Q: The target is ureidoglycolate hydrolase from Alphaproteobacteria: MIEKIFKPVKISKENFANYGDLISTNNVKPIDINNGYAKRFDNLANINTSKDQGKTIVSIFTALKRTFPMKINMMEKHPLGSQAFIPMKETTFLAFVAPQNNKPNIEKIESFIIPPGIGINYKPGTWHFPLISTENMNFLIVDRQGPGNNLVIEDLEKEKIILEY

The starting minibinder is: MLEELKEIKEALQEMARALFGELKALQAINQAFTKAGDNEKALEVNKLLKEVHAIYMFVLYLENEVDHMIAAEKKKEAEQ

The predicted pose of the binder on its target:
């Protein structure tokens, strides 16, 4: 029985580009607003929720911290909408993803460390494991509510996938 | 007690497999209502799907915690 072990790497705009957006002020030129009393870091994520009469909603996920190593027994995708995860606390969280496909391609799985102060936005159809937090904390979620099949899941128990951190 | 932890793990795995089946069934029902243009019922099914999904993810969380208890118990036995 051969385990497939993944160790996450630090996220960047470049290495995450196939999966979605980084919601980060790093390396983003701001616009001064409000007579210099604020800075705007503009257009960080493409929120896409309107397909098949969808609408954008905002939710809060109260995440429990995960204990590592952890098994990755499934992945899911949301084909009808993007999904943004914005930490409400300065902390690290993880992503475990695969490119858009009918089923997750195990050979193209990647895992990322998202440093404190950074959020992510998944493109519609990005395969991912649900929110992996390193602390008990809240996340602001921007995603889709609407009709249609916006949750596709695949069982990966037989793949014997382990995420180390 | 290593054997009892393994029995609990096996039960959690069977629960997870059953819940996964329920998710697939709810997805099929959602698709049927969506295809029929019944968006109100499709949205009701999506609410149930979210609730079953939360339970499924919690069972996977418990299995992971039991795995850590098993690993700790094996380490204690190896040190004796």
């Amino acid at each position: 029985m051969i385990e497939k072990i993944f160790k996450p790497v630090k996220i960047s705009k470049e290495n995450f580009a196939n999966y979605g957006d980084l919601i980060s002020t790093n390396n983003v030129k701001p616009i001064d607003i409000n007579n210099g009393y604020a800075k705007r870091f503009d257009n960080l994520a493409n929120i896409n929720t309107s397909k098949d009469q969808g609408k954008t909603i905002v939710s809060i996920f109260t995440a429990l911290k995960r204990t590592f190593p952890m098994k990755i027994n499934m992945m899911e995708k949301h084909p009808l909408g993007s999904q943004a995860f914005i930490p409400m606390k300065e902390t690290t969280f993880l992503a475990f993803v695969a490119p858009q496909n009918n089923k997750p391609n195990i050979e193209k799985i990647e895992s990322f460390i998202i440093p404190p102060g950074i959020g992510i936005n998944y493109k519609p159809g990005t395969w991912h494991f649900p929110l992996i937090s390193t602390e008990n904390m809240n996340f602001l979620i921007v995603d889709r509510q609407g009709p249609g099949n916006n949750l596709v899941i695949e069982d990966l128990e037989k793949e014997k996938i382990i995420l180390e951190y | 007690m290593l054997e009892e932890l393994k029995e609990i793990k096996e039960a959690l795995q069977e629960m997870a497999r059953a819940l996964f089946g329920e998710l697939k069934a709810l997805q099929a029902i959602n698709q049927a209502f969506t295809k029929a243009g019944d968006n109100e019922k499709a949205l009701e099914v999506n609410k149930l799907l979210k609730e079953v999904h939360a339970i499924y993810m919690f069972v996977l969380y418990l299995e992971n915690e039991v795995d850590h208890m098993i690993a700790a118990e094996k380490k204690k036995e190896a040190e004796q």

A: The structures and binding effects are all predictions, not measurements, and may be mistaken.

Q: The binder's L49, in helix 2, rests against the target's L151. Categorise L49M: affinity-enhancing, affinity-reducing, or affinity-neutral.

A: Predicted to be affinity-enhancing, so this mutant becomes the baseline. M49 still meets L151, while the binder's M57 leaves target M74. Flexible methionine may fit better, though the contacts alone don't explain the gain.

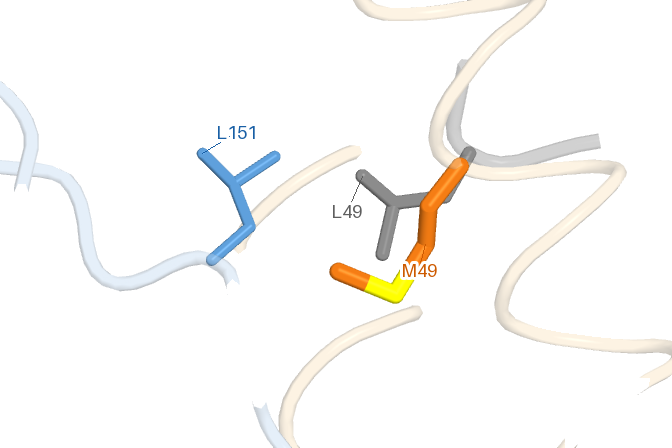
L49M beside target L151, with the old side chain gray, the new one orange and target residues blue. These views use one predicted model apiece and draw its polar contacts as dashes; the text follows the consensus of the predictions, so the two can differ.

Q: N46 in binder helix 2 hydrogen-bonds to the target backbone at G146 and G148. If we make N46S, do we lose affinity?

A: No, predicted affinity is kept, and the baseline stays unchanged. The shorter serine hardly reaches either glycine, suggesting those bonds add little overall.

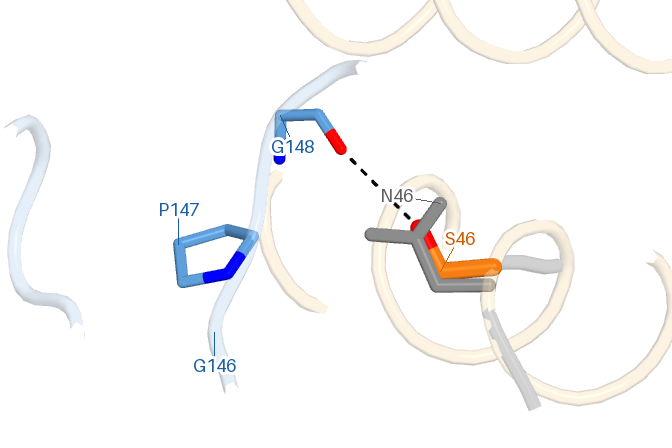
N46S with target G146, P147 and G148.

Q: A42 in binder helix 2 only grazes target G148. What's A42S likely to do to binding?

A: Likely enhance it, and A42S joins L49M in the baseline. Serine lies against target P147 and hydrogen-bonds to the G148 backbone. Its small hydroxyl plausibly secures this loop, although binder N30 loses a bond to target N149.

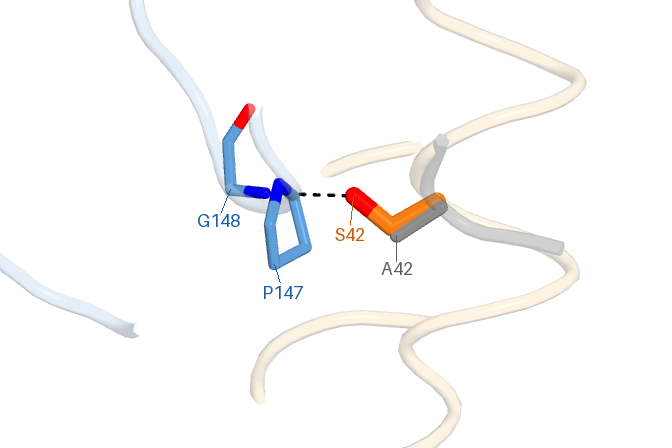
A42S with target P147 and G148.

Q: H53 in binder helix 2 hydrogen-bonds to the target's E76 and touches its L151. How would you categorise H53Y?

A: Affinity-reducing, by prediction. Tyrosine keeps both contacts and adds target M74, but binder F58 and Y61 leave target L64. The larger ring may shift how the helix sits.

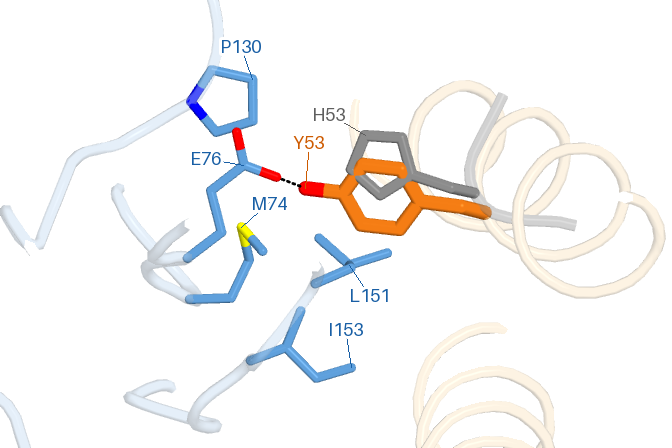
H53Y with target M74, E76, P130, L151 and I153.

Q: L43 in binder helix 2 lies against target G146 and P147. If we make L43I, do we lose affinity?

A: No, modelled affinity holds, and the baseline retains leucine. Isoleucine touches only P147, so the G146 contact seems dispensable.

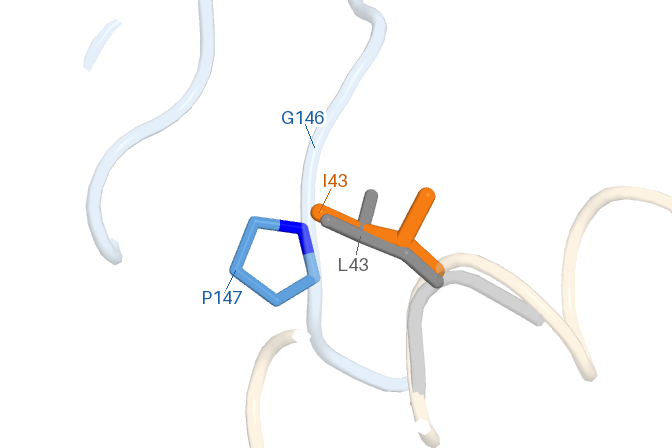
L43I with target G146 and P147.

Q: N64 in binder helix 2 hydrogen-bonds to the target's T67 backbone and touches its M70. What's N64F likely to do to binding?

A: Likely diminish it greatly. Phenylalanine touches target T67, P69 and M70, but its ring cannot supply the hydrogen bond. Binder R17 also loses its salt bridge to target E157. Bulk in place of a polar partner probably suits this loop poorly.

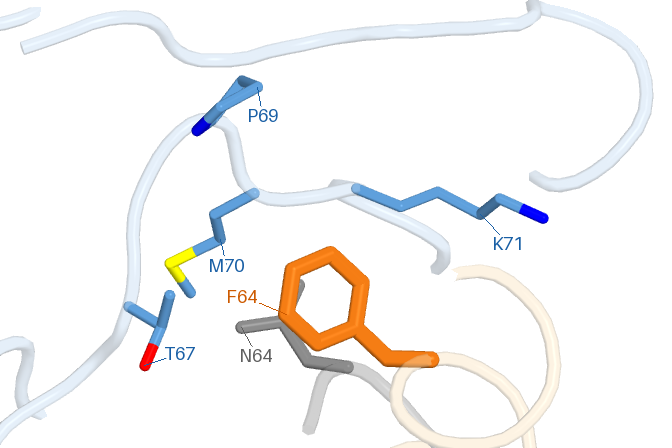
N64F with target T67, P69, M70 and K71.

Q: F20 in binder helix 1 lies across the target strand at I153, E154 and D155. Which category fits F20H?

A: Affinity-reducing in the predictions. Histidine touches I153 and D155 and hydrogen-bonds to the I153 backbone, but loses E154. The new bond apparently cannot make up for the larger, more hydrophobic ring.

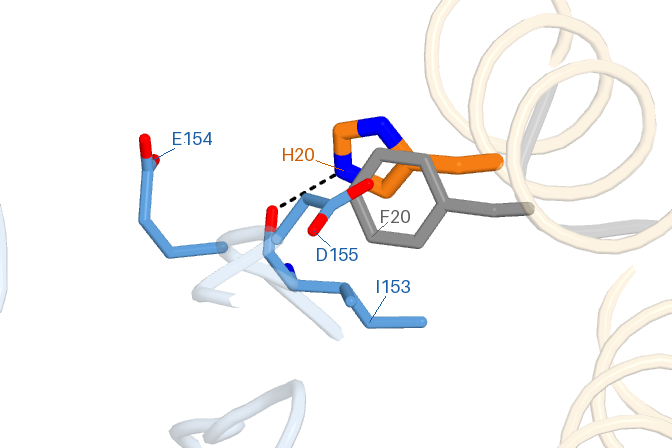
F20H with target I153, E154 and D155.

Q: L60 in binder helix 2 just brushes target N73 and M74. If we make L60K, do we lose affinity?

A: Yes, predicted affinity falls. Lysine contacts N73 and forms a salt bridge with target E157, but binder R17 loses its own bridge there, and binder E63 ends up near the like-charged E157. The replacement may merely trade one bridge for another while adding repulsion.

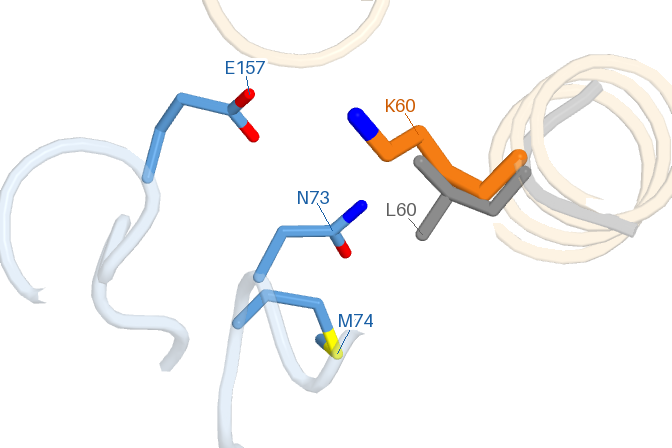
L60K with target N73, M74 and E157.

Q: K24 in binder helix 1 touches target I153 and hydrogen-bonds to its backbone. What's K24Q likely to do to binding?

A: Likely nothing, so lysine stays. Glutamine still rests on I153 without the hydrogen bond, suggesting that neither that bond nor the charge is essential.

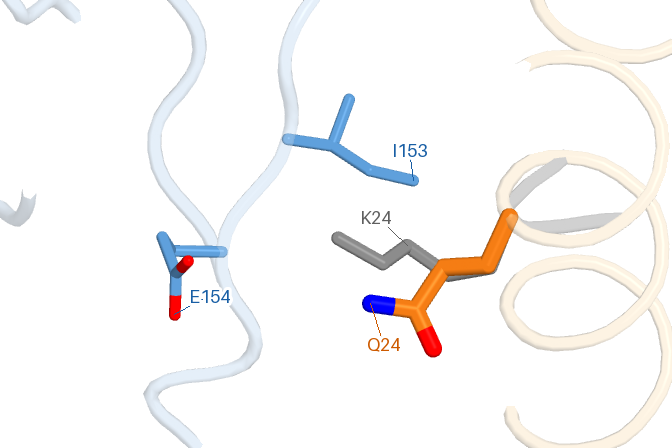
K24Q with target I153 and E154.

Q: Q27 in binder helix 1 sits against target N149. Categorise Q27M.

A: Computed to be affinity-neutral, and it isn't carried forward. Methionine touches target L151, V152 and I153, and its backbone hydrogen-bonds to N149. Binder K24 loses its bond to I153, so gains and losses may cancel.

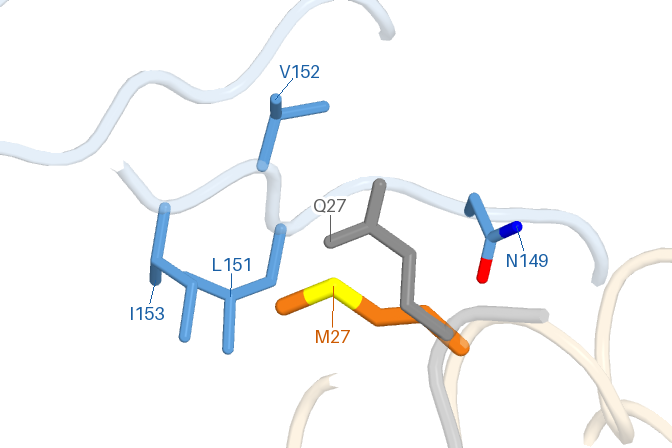
Q27M with target N149, L151, V152 and I153.

Q: F58 in binder helix 2 leans on target L64. Does F58M cost us affinity?

A: No, affinity is expected to hold, and the baseline is unchanged. Methionine scarcely reaches L64, so this contact alone appears to matter little.

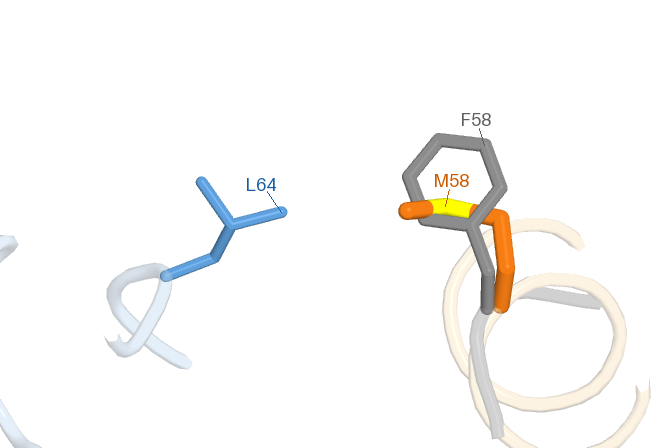
F58M with target L64.

Q: The baseline's M49, in helix 2, contacts target L151. What's M49F likely to do to binding?

A: Likely diminish it. Phenylalanine still meets L151, but binder F58 and Y61 leave target L64, and binder N64 loses its bond to target T67. A rigid ring may displace the helix where methionine can adapt.

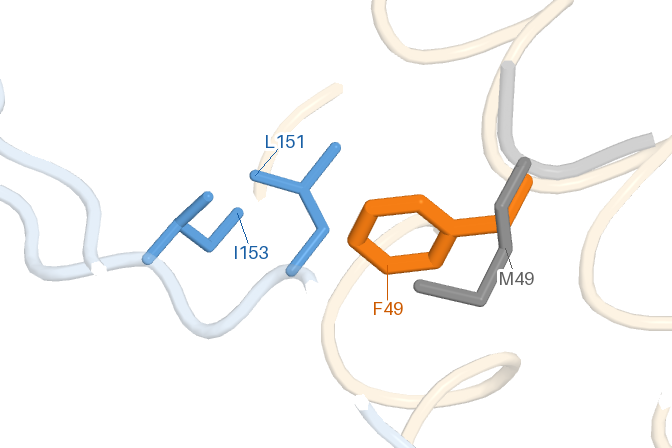
M49F with target L151 and I153.

Q: Back to binder N64, which bonds to the target's T67 backbone and touches its M70. How would you categorise N64T?

A: Predicted to be affinity-reducing, though less so than N64F. Threonine keeps the M70 contact, but neither it nor binder H68 now bonds to the T67 backbone. Both replacements lose the bond from position 64, suggesting that asparagine's amide has the reach and geometry this loop favors.

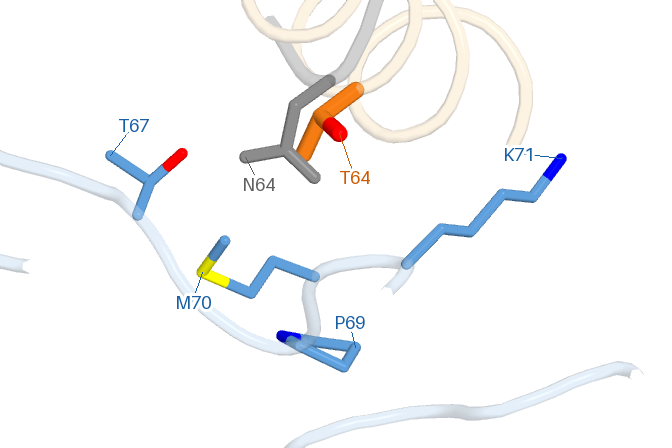
N64T with target T67, P69, M70 and K71.

Q: Binder Q27 still rests against target N149. If we make Q27F, do we lose affinity?

A: No, computed affinity is kept, and glutamine stays. Phenylalanine touches target N149 and V152 and bonds to N149 through its own backbone, while binder K24 loses its bond to target I153. As with methionine, extra hydrophobic contact here seems to bring no net benefit.

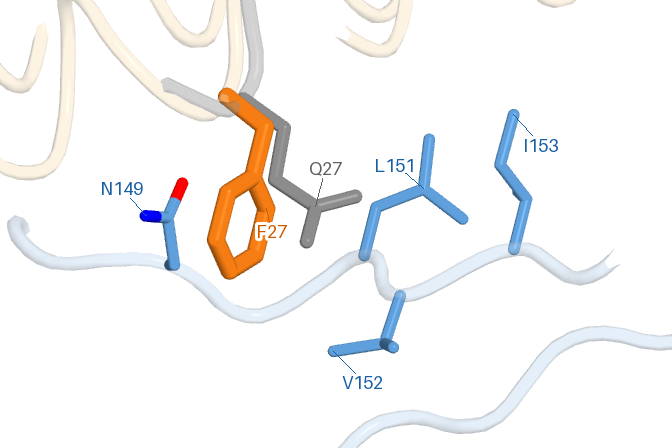
Q27F with target N149, L151, V152 and I153.

Q: S42 in binder helix 2 touches the target's P147 and hydrogen-bonds to its G148 backbone. What's S42V likely to do to binding?

A: Likely weaken it. Valine touches both residues but has no hydroxyl for the bond. Nearby, binder T34, N39 and L43 lose contacts with target G148, Q53 and P147, respectively, so the branched side chain may also crowd the loop.

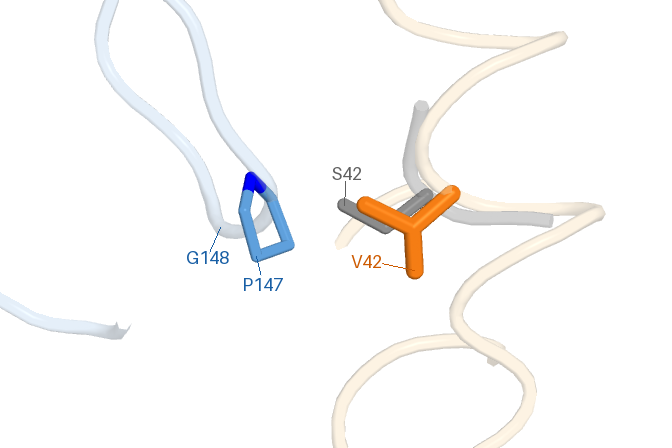
S42V with target P147 and G148.

Q: Y61 in binder helix 2 lies against target L64. Categorise Y61W.

A: Affinity-neutral as modelled, so tyrosine remains. Tryptophan keeps L64, reaches target R66 and hydrogen-bonds to the target's K65 backbone. Binder M57 loses contact with target F129, which may offset those additions.

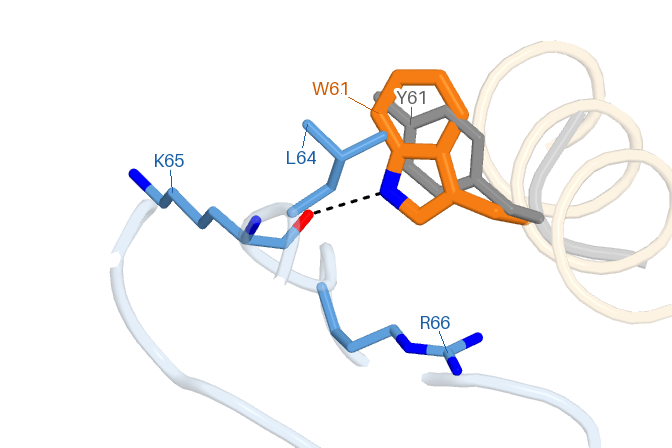
Y61W with target L64, K65 and R66.

Q: R17 in binder helix 1 forms a salt bridge with target E157. If we make R17I, do we lose affinity?

A: No, predicted affinity is kept, and the baseline stands. Isoleucine makes no lasting target contact, and target K71 switches its salt bridge from binder D67 to binder E63. The E157 bridge seems dispensable.

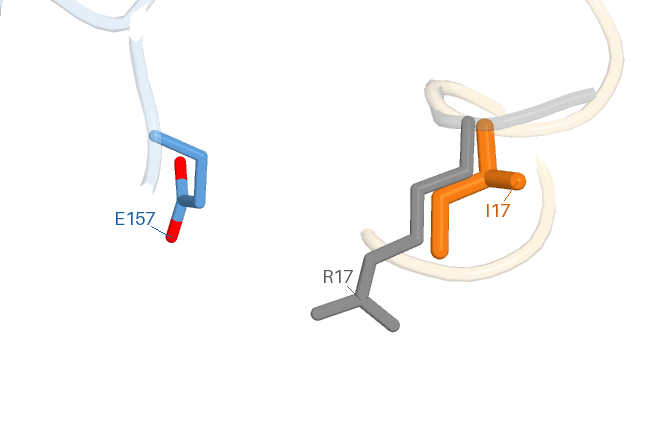
R17I with target E157.

Q: Which design comes out best overall?

A: The baseline carrying L49M and A42S, which has a confidently modelled interface and is predicted to bind better than the start: MLEELKEIKEALQEMARALFGELKALQAINQAFTKAGDNEKSLEVNKLMKEVHAIYMFVLYLENEVDHMIAAEKKKEAEQ

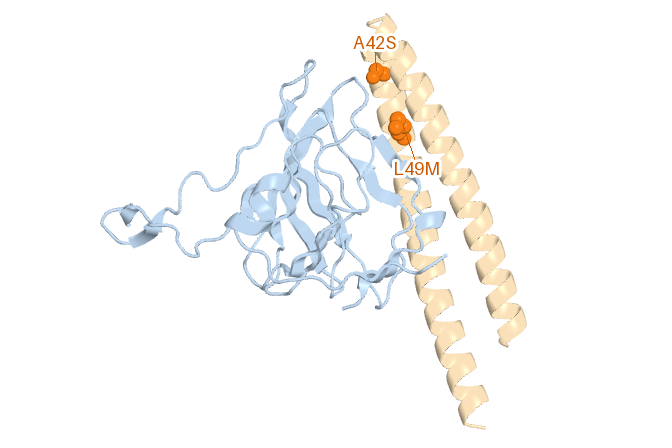
The whole complex, with the target pale blue, the binder pale orange and the side chains from L49M and A42S as orange spheres.

Q: What does this target want from a binder?

A: The predictions favor well-fitted hydrophobic side chains along the target's L151 to D155 stretch: phenylalanine at binder position 20, and methionine over leucine or phenylalanine at 49. They also favor compact polar groups that bond to target loop backbones, namely serine at binder position 42 for G148 and asparagine at 64 for T67. At binder position 53, facing target E76, histidine is preferred to tyrosine.

They disfavor larger rings at binder positions 49 and 53, valine at 42, histidine at 20, lysine at 60, and threonine or especially phenylalanine at 64. Binder positions 17, 24, 27, 43, 46, 58 and 61 each tolerate the replacements tried without improving. Added contacts alone don't ensure better predicted binding, which seems to depend on a side chain fitting without unsettling the rest of the interface.